# A nanobody against a Cannabis sativa TF-B3 domain-containing protein

Target sequence: MMTNNINKVSDKVRKATMERAKELTSGSELDFPTFLKSMNPSNITEGFWLALPNDFCTKNLSKKDEIITLKDKRGNEYEAKYLAESRTLSNGWKSFARDHYLNDGDVLCFRLIQPLVFEGKNNESEINEGLS

Starting nanobody, numbered sequentially along the chain: QVQLVESGGGLVQVGGSLRLSCVVSGSSFRGNTVGWYRQAPGKRREMVADINWLDYPTYAGSVKGRFTISRDNAKKTSYLQMNNVKPEDTGVYYCRLLSFEDYWGQGTQVTVSS

Nothing here was measured: all structures and changes in binding are computed predictions.

## CDR1 and CDR2 at target Asp31 and Lys59

Step 1 pairs Arg30→Lys in the binder's CDR1 with Asp50→Lys in CDR2. Arg30 rests against target Asp31, while Asp50 lies against target Lys59 and forms a salt bridge with it. The modelled interface deteriorates, and the variant cannot be placed reliably on the target. Repulsion between the new Lys50 and target Lys59 is a likely cause, though the other edit may contribute.

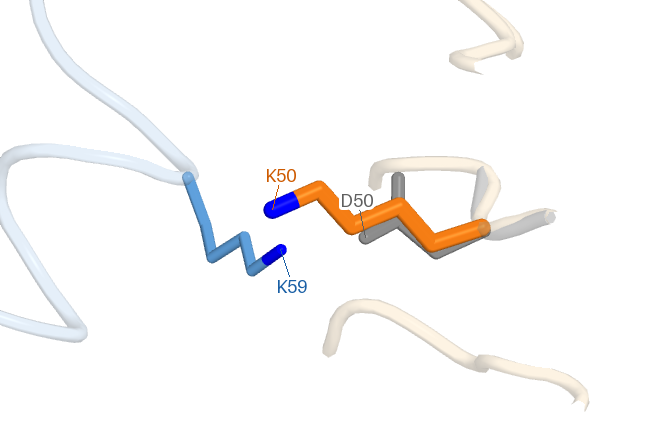
Asp50→Lys near target Lys59, overlaid on the earlier pose, with the old side chain gray, the new one orange and target residues blue. Only one of the repeated predictions is pictured each time, with dashes for its possible hydrogen bonds; the text counts only contacts that most of the models share.

Step 2 returns to the starting design for Thr33→Ala, at a CDR1 residue that also leans on target Lys59. Computed binding goes down, and the docking becomes uncertain. Alanine lacks threonine's methyl and hydroxyl branches, so it probably leaves the lysine less well supported.

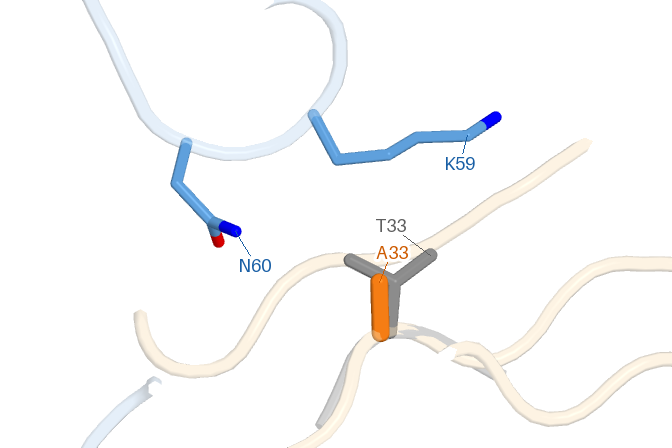
Thr33→Ala beside target Lys59 and Asn60.

Step 3 makes Asn52→Gln in CDR2, where the asparagine hydrogen-bonds to the backbone of target Lys59. The variant is a poorer predicted binder with no dependable pose. Glutamine offers the same amide one carbon farther out, which may overshoot a partner as fixed as the backbone.

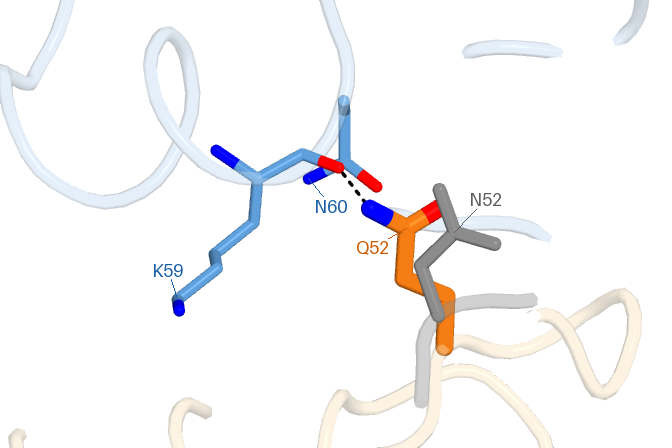
Asn52→Gln beside target Lys59 and Asn60.

Step 4 combines Arg30→Tyr and Thr33→Gln, replacing the binder residues that touch target Asp31 and Lys59, respectively. It scores below the starting design, and its placement is unclear. Tyrosine gives up a positive charge near an acid, and glutamine may fit less snugly than threonine; either could be responsible.

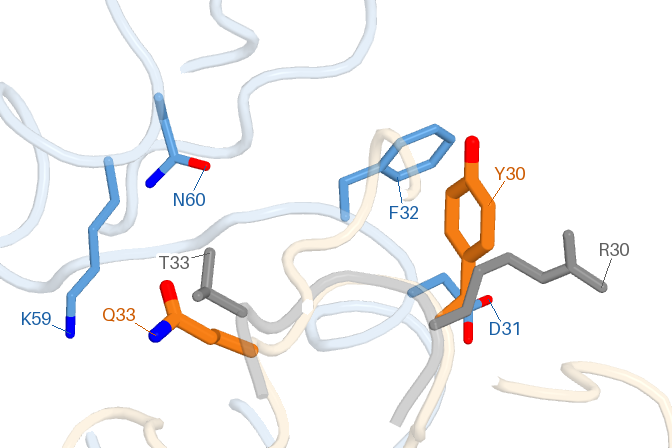
Arg30→Tyr and Thr33→Gln with target Asp31, Phe32, Lys59 and Asn60.

## CDR1 and CDR3 around target Leu30

Step 5 brings together Arg30→Gln, Gly31→Ala and Phe100→Glu. Arg30 contacts target Asp31, Gly31 grazes the target stretch from Leu30 to Pro33, and Phe100 in CDR3 lies against target Lys22, Thr25 and Leu30. Computed binding falls, with no convincing pose. Putting a charge where a ring covered a leucine is plausibly costly, but the edits cannot be judged separately.

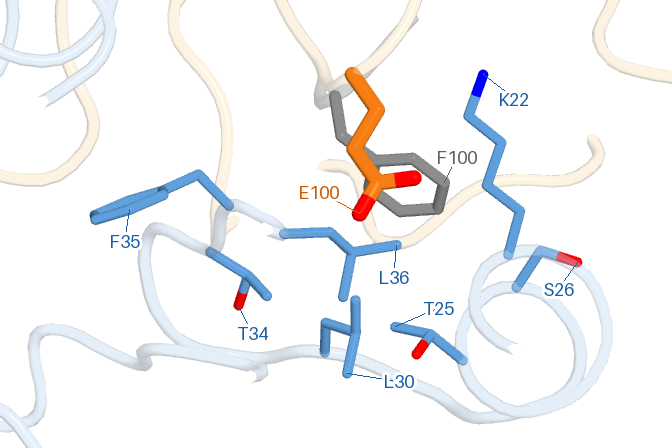
Phe100→Glu, overlaid on the earlier pose, near target Lys22, Thr25, Leu30 and Leu36.

Step 6 tries Ser28→Arg, Asn52→Leu and Leu98→Val. The binder's Ser28 touches target Leu30 and hydrogen-bonds to its backbone, while Asn52 and Leu98 both meet target Lys59. The modelled interface deteriorates and no clear arrangement emerges. Leucine's side chain cannot make Asn52's hydrogen bond, arginine is much bulkier than serine, and valine has less reach than leucine, so the cost may be shared.

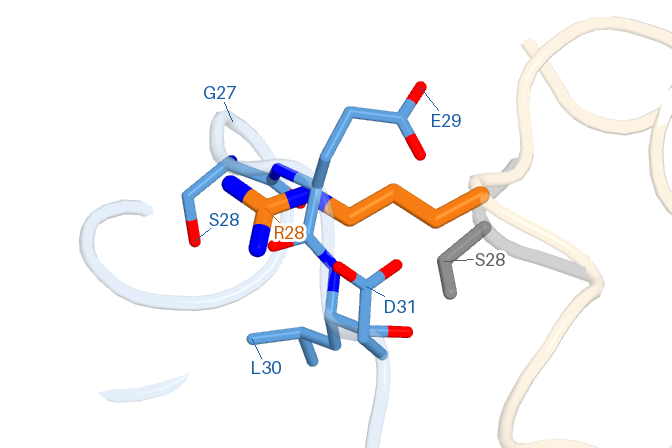
Ser28→Arg in the binder, overlaid on the earlier pose, beside target residues Gly27 to Asp31.

Step 7 is Ser99→Pro, at a CDR3 position with no consistent target contact. The variant scores above the starting design and becomes the running best. Pro99 only brushes target Asp55 and Phe56, but the binder's Gly31 gains a backbone-to-backbone hydrogen bond with target Asp31. Meanwhile Ser28 stops packing against target Leu30, and the salt bridges from Arg96 to target Asp55 and from Glu101 to target Lys22 disappear. These contacts do not readily explain the gain; proline may help by stiffening the loop.

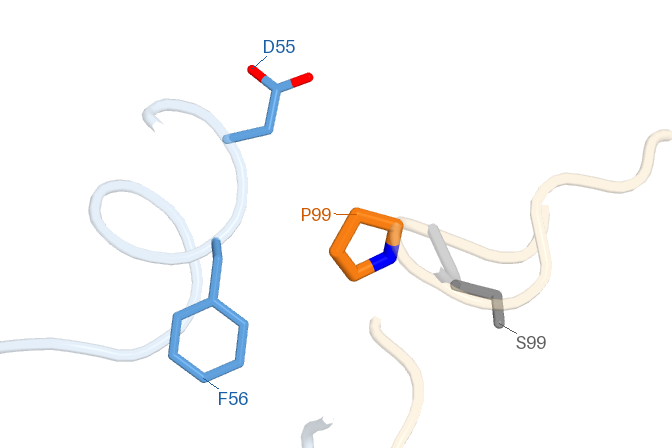
Ser99→Pro beside target Asp55 and Phe56.

Step 8 keeps Pro99 and adds Glu101→Asp, shortening a CDR3 residue that now rests on target Leu30. Computed binding drops sharply, and the pose is no longer trustworthy. In this setting, glutamate's extra methylene may be what allows contact with the leucine while holding the charge away from it.

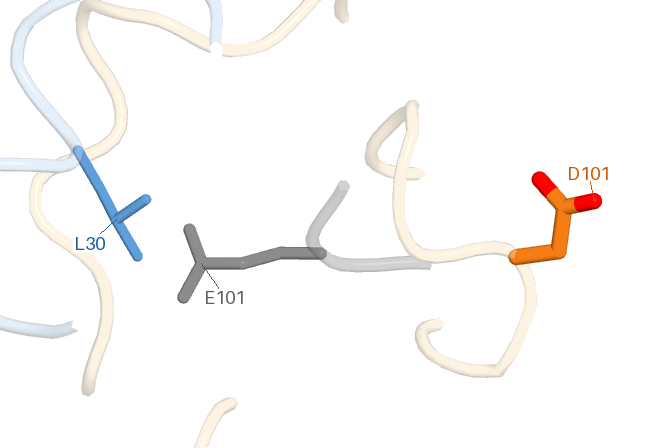
Glu101→Asp near target Leu30, overlaid on the earlier pose.

Step 9 makes Leu98→Trp, Phe100→Trp and Glu101→Asp together. In the running best, Leu98 touches target Lys59, Phe100 covers target Thr25, Leu30, Thr34 and Leu36, and Glu101 meets target Leu30. This is a far poorer predicted binder, without a settled pose. Since Asp101 alone was already costly in this background, the result says little about the tryptophans.

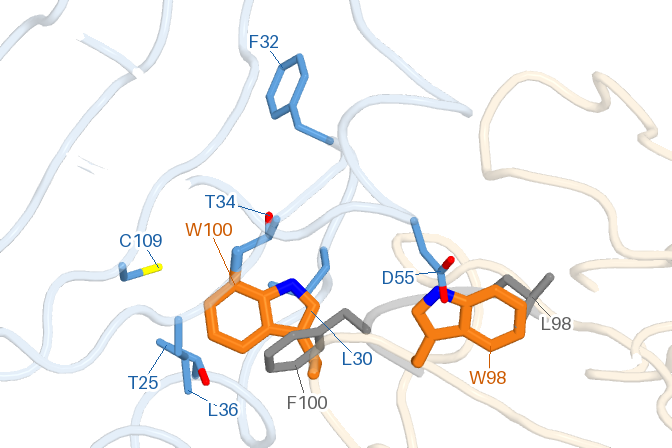
Leu98→Trp and Phe100→Trp with target residues including Thr25, Leu30, Thr34, Leu36 and Asp55.

Step 10 tests Gly31→Phe in CDR1, where the glycine's backbone hydrogen-bonds to the backbones of target Leu30 and Asp31. The modelled interface deteriorates badly, leaving the binder's position in doubt. Chains that approach this closely probably leave little room for a side chain, and the loop may also need glycine's flexibility.

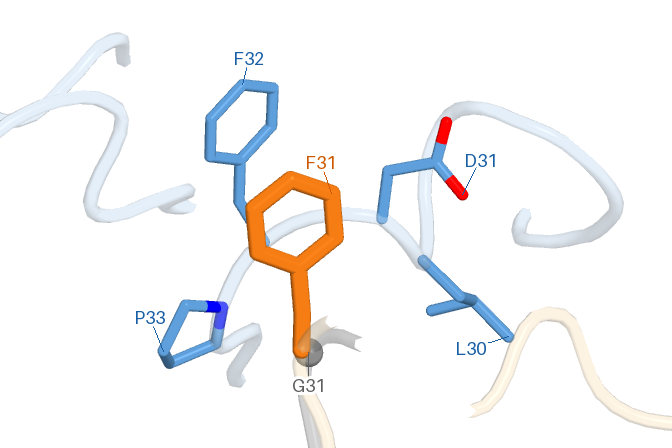
Gly31→Phe, overlaid on the earlier pose, beside target residues Leu30 to Pro33.

## Target Lys59 and the patch under CDR3

Step 11 combines Thr58→Asp in CDR2 with Leu98→Trp and Phe100→Trp. Thr58 has no lasting target contact, Leu98 leans on target Lys59, and Phe100 covers the patch around target Leu30 and Leu36. Computed binding goes up, and all three edits join the running best.

Asp58 forms a salt bridge with target Lys59, Trp98 lies against that same lysine, and Trp100 extends its coverage to target Phe35. The binder's Ser28, Asp50 and Pro99 also gain packing against target Leu30, Lys59 and Asp55, respectively, although Gly31 loses its bond to target Asp31. An added acid suits the lysine's charged tip, and broad rings can cover more nonpolar surface. Both may help, but neither is tested alone.

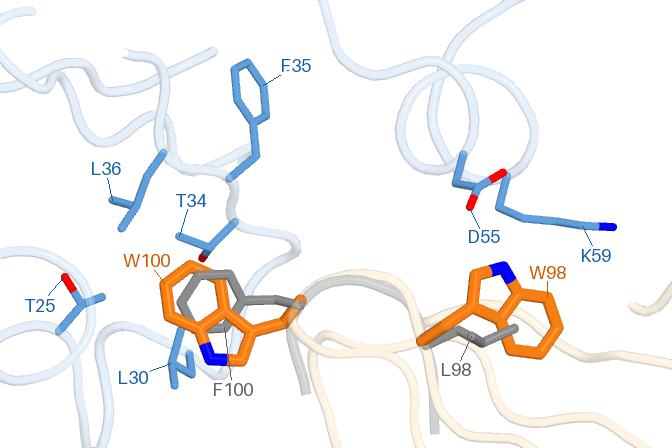
Leu98→Trp and Phe100→Trp with target Thr25, Leu30, Thr34, Phe35, Leu36, Asp55 and Lys59.

Step 12 pairs Arg30→Asn with Asp58→Glu, altering the contact with target Asp31 and the salt bridge to target Lys59. The variant scores far below the running best and cannot be docked with confidence. Asparagine lacks arginine's length and charge, while glutamate may carry its acid past the lysine; their separate costs are unknown.

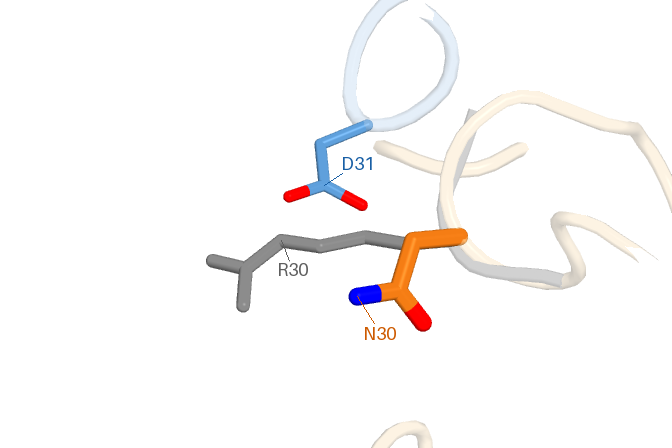
Arg30→Asn near target Asp31, overlaid on the earlier pose.

Step 13 makes Asp50→Tyr, replacing the other acid that pairs with target Lys59. Computed binding goes down steeply, and no reliable pose remains. Tyrosine removes the charge and adds bulk beside the lysine. Together with step 1, this suggests that position 50 needs a small acid.

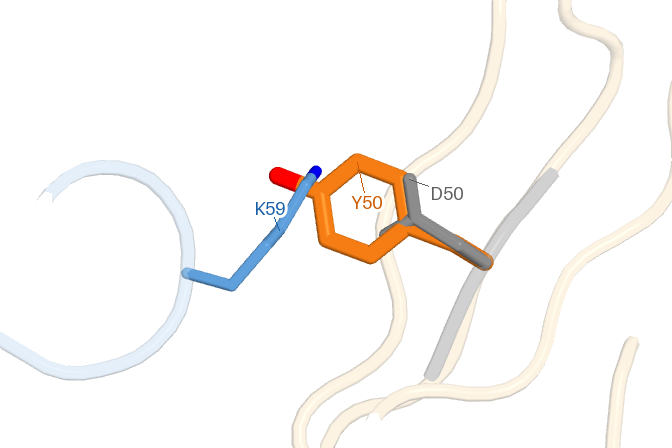
Asp50→Tyr near target Lys59, overlaid on the earlier pose.

Step 14 applies Asp58→Glu, Pro99→Ser and Trp100→Phe. Asp58 pairs with target Lys59, Pro99 now rests on target Asp55 and Phe56, and Trp100 spans the patch that includes target Phe35. The result is a much poorer predicted binder, with a shifted pose. Glu58 loses the salt bridge and only grazes target Lys63, Ser99 makes no stable contact, and Phe100 no longer reaches target Phe35. Gly31 also loses its backbone bond to target Leu30. The decline probably reflects several of these losses.

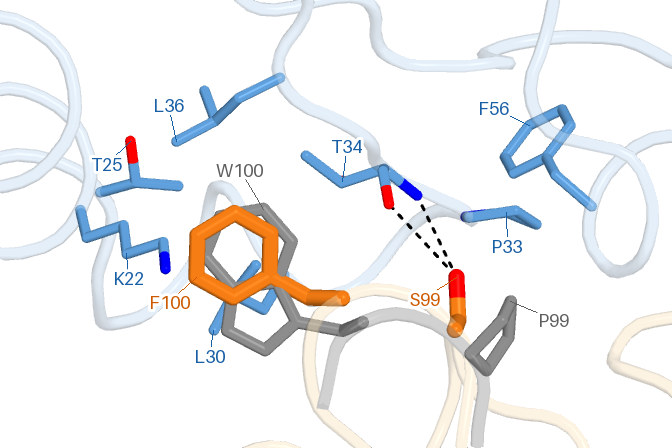
Pro99→Ser and Trp100→Phe with target residues including Thr25, Leu30, Thr34, Leu36 and Phe56.

## Target Lys22 and the loop margins

Step 15 joins Asn32→Phe in CDR1 to Glu101→Asp. Asn32 has no regular target contact, and Glu101 is by now back in a salt bridge with target Lys22. The modelled interface improves, making this the running best.

Asp101 keeps the salt bridge, while the binder's new Phe32 lightly touches target Leu30. New hydrogen bonds link Ser28 to target Asp31, Arg30 to that residue's backbone, and the backbone of Trp100 to target Lys22. Pro99 no longer packs against target Phe56. The Glu101→Asp edit that was costly in step 8 is thus accommodated here, perhaps because position 101 now pairs with a lysine instead of resting on a leucine. Which edit supplies the gain is unresolved.

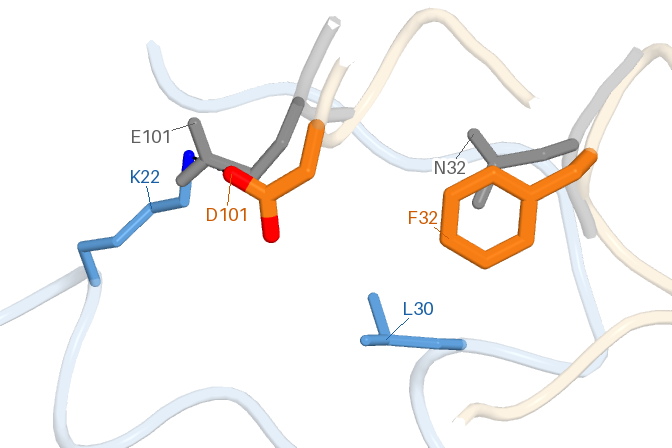
Asn32→Phe and Glu101→Asp with target Lys22 and Leu30.

Step 16 tries Gly31→Gln with Asp58→Glu. The glycine bonds backbone to backbone with target Leu30, and the aspartate pairs with target Lys59. The variant scores far below the running best, and its pose is uncertain. Crowding at position 31 would fit the earlier alanine and phenylalanine variants, but Glu58 also recurs in poorer designs, so either edit could be at fault.

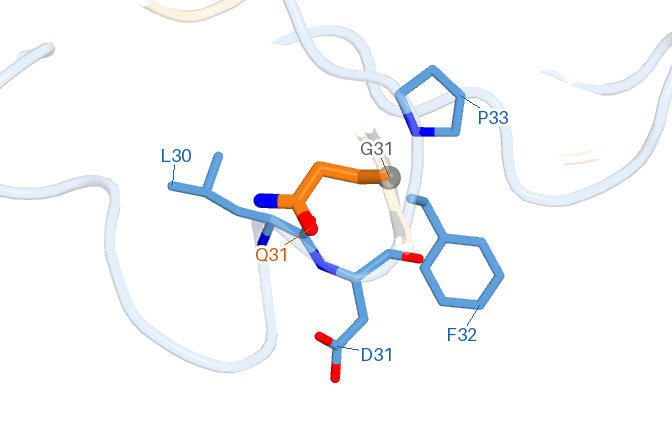
Gly31→Gln, overlaid on the earlier pose, beside target residues Leu30 to Pro33.

Step 17 makes Tyr56→Lys at a CDR2 position with no persistent target contact. Computed binding is essentially unchanged, and the running best keeps its tyrosine. Lys56 finds no steady partner either, which probably explains why such different chemistry matters so little.

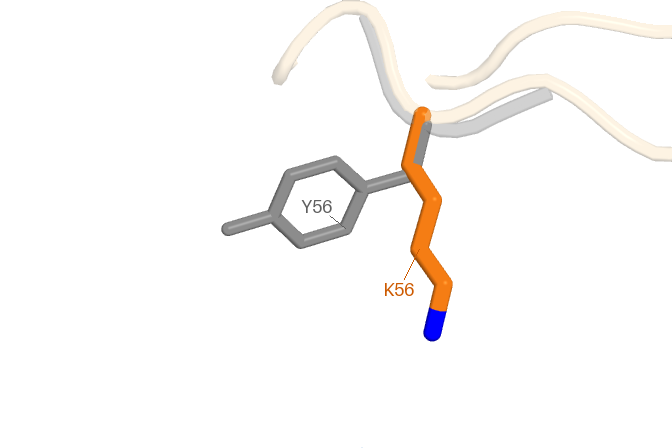
Tyr56→Lys, with no target residue close enough to be drawn.

## What this target wants

The best design overall comes from step 15 and carries Asn32→Phe, Thr58→Asp, Leu98→Trp, Ser99→Pro, Phe100→Trp and Glu101→Asp. It is a far better predicted binder than the start, with a confidently modelled interface.

Final sequence: QVQLVESGGGLVQVGGSLRLSCVVSGSSFRGFTVGWYRQAPGKRREMVADINWLDYPDYAGSVKGRFTISRDNAKKTSYLQMNNVKPEDTGVYYCRLWPWDDYWGQGTQVTVSS

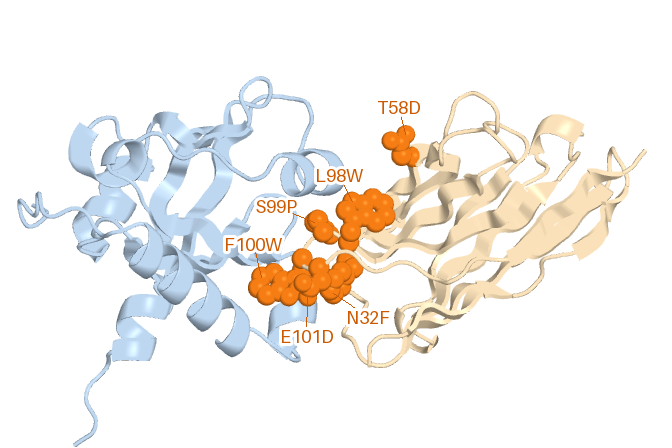
The whole final complex, with the target pale blue, the binder pale orange and side chains that differ from the start as orange spheres.

The predictions favor surrounding target Lys59 with short acids at binder positions 50 and 58, Thr33 and Trp98 for packing, and Asn52 for a hydrogen bond to its backbone. At target Leu30 and Asp31, they favor a close CDR1 approach through a small polar Ser28, a long basic Arg30 and Gly31.

In CDR3, they favor proline at 99, a large aromatic at 100 over target Thr25, Leu30 and Thr34 to Leu36, and an acid at 101 for target Lys22, its preferred length depending on the surrounding design. The binder's Trp53 covers target Phe32, Pro33, Leu112 and Gln114, and Leu54 meets target Pro115, though neither was varied.

The predictions argue against a bulky side chain at binder position 31, losing the acid at 50, shrinking Thr33 or lengthening Asn52. Replacing Arg30, lengthening Asp58 and putting a charge at 100 also look unfavorable, but that evidence comes only from combined edits.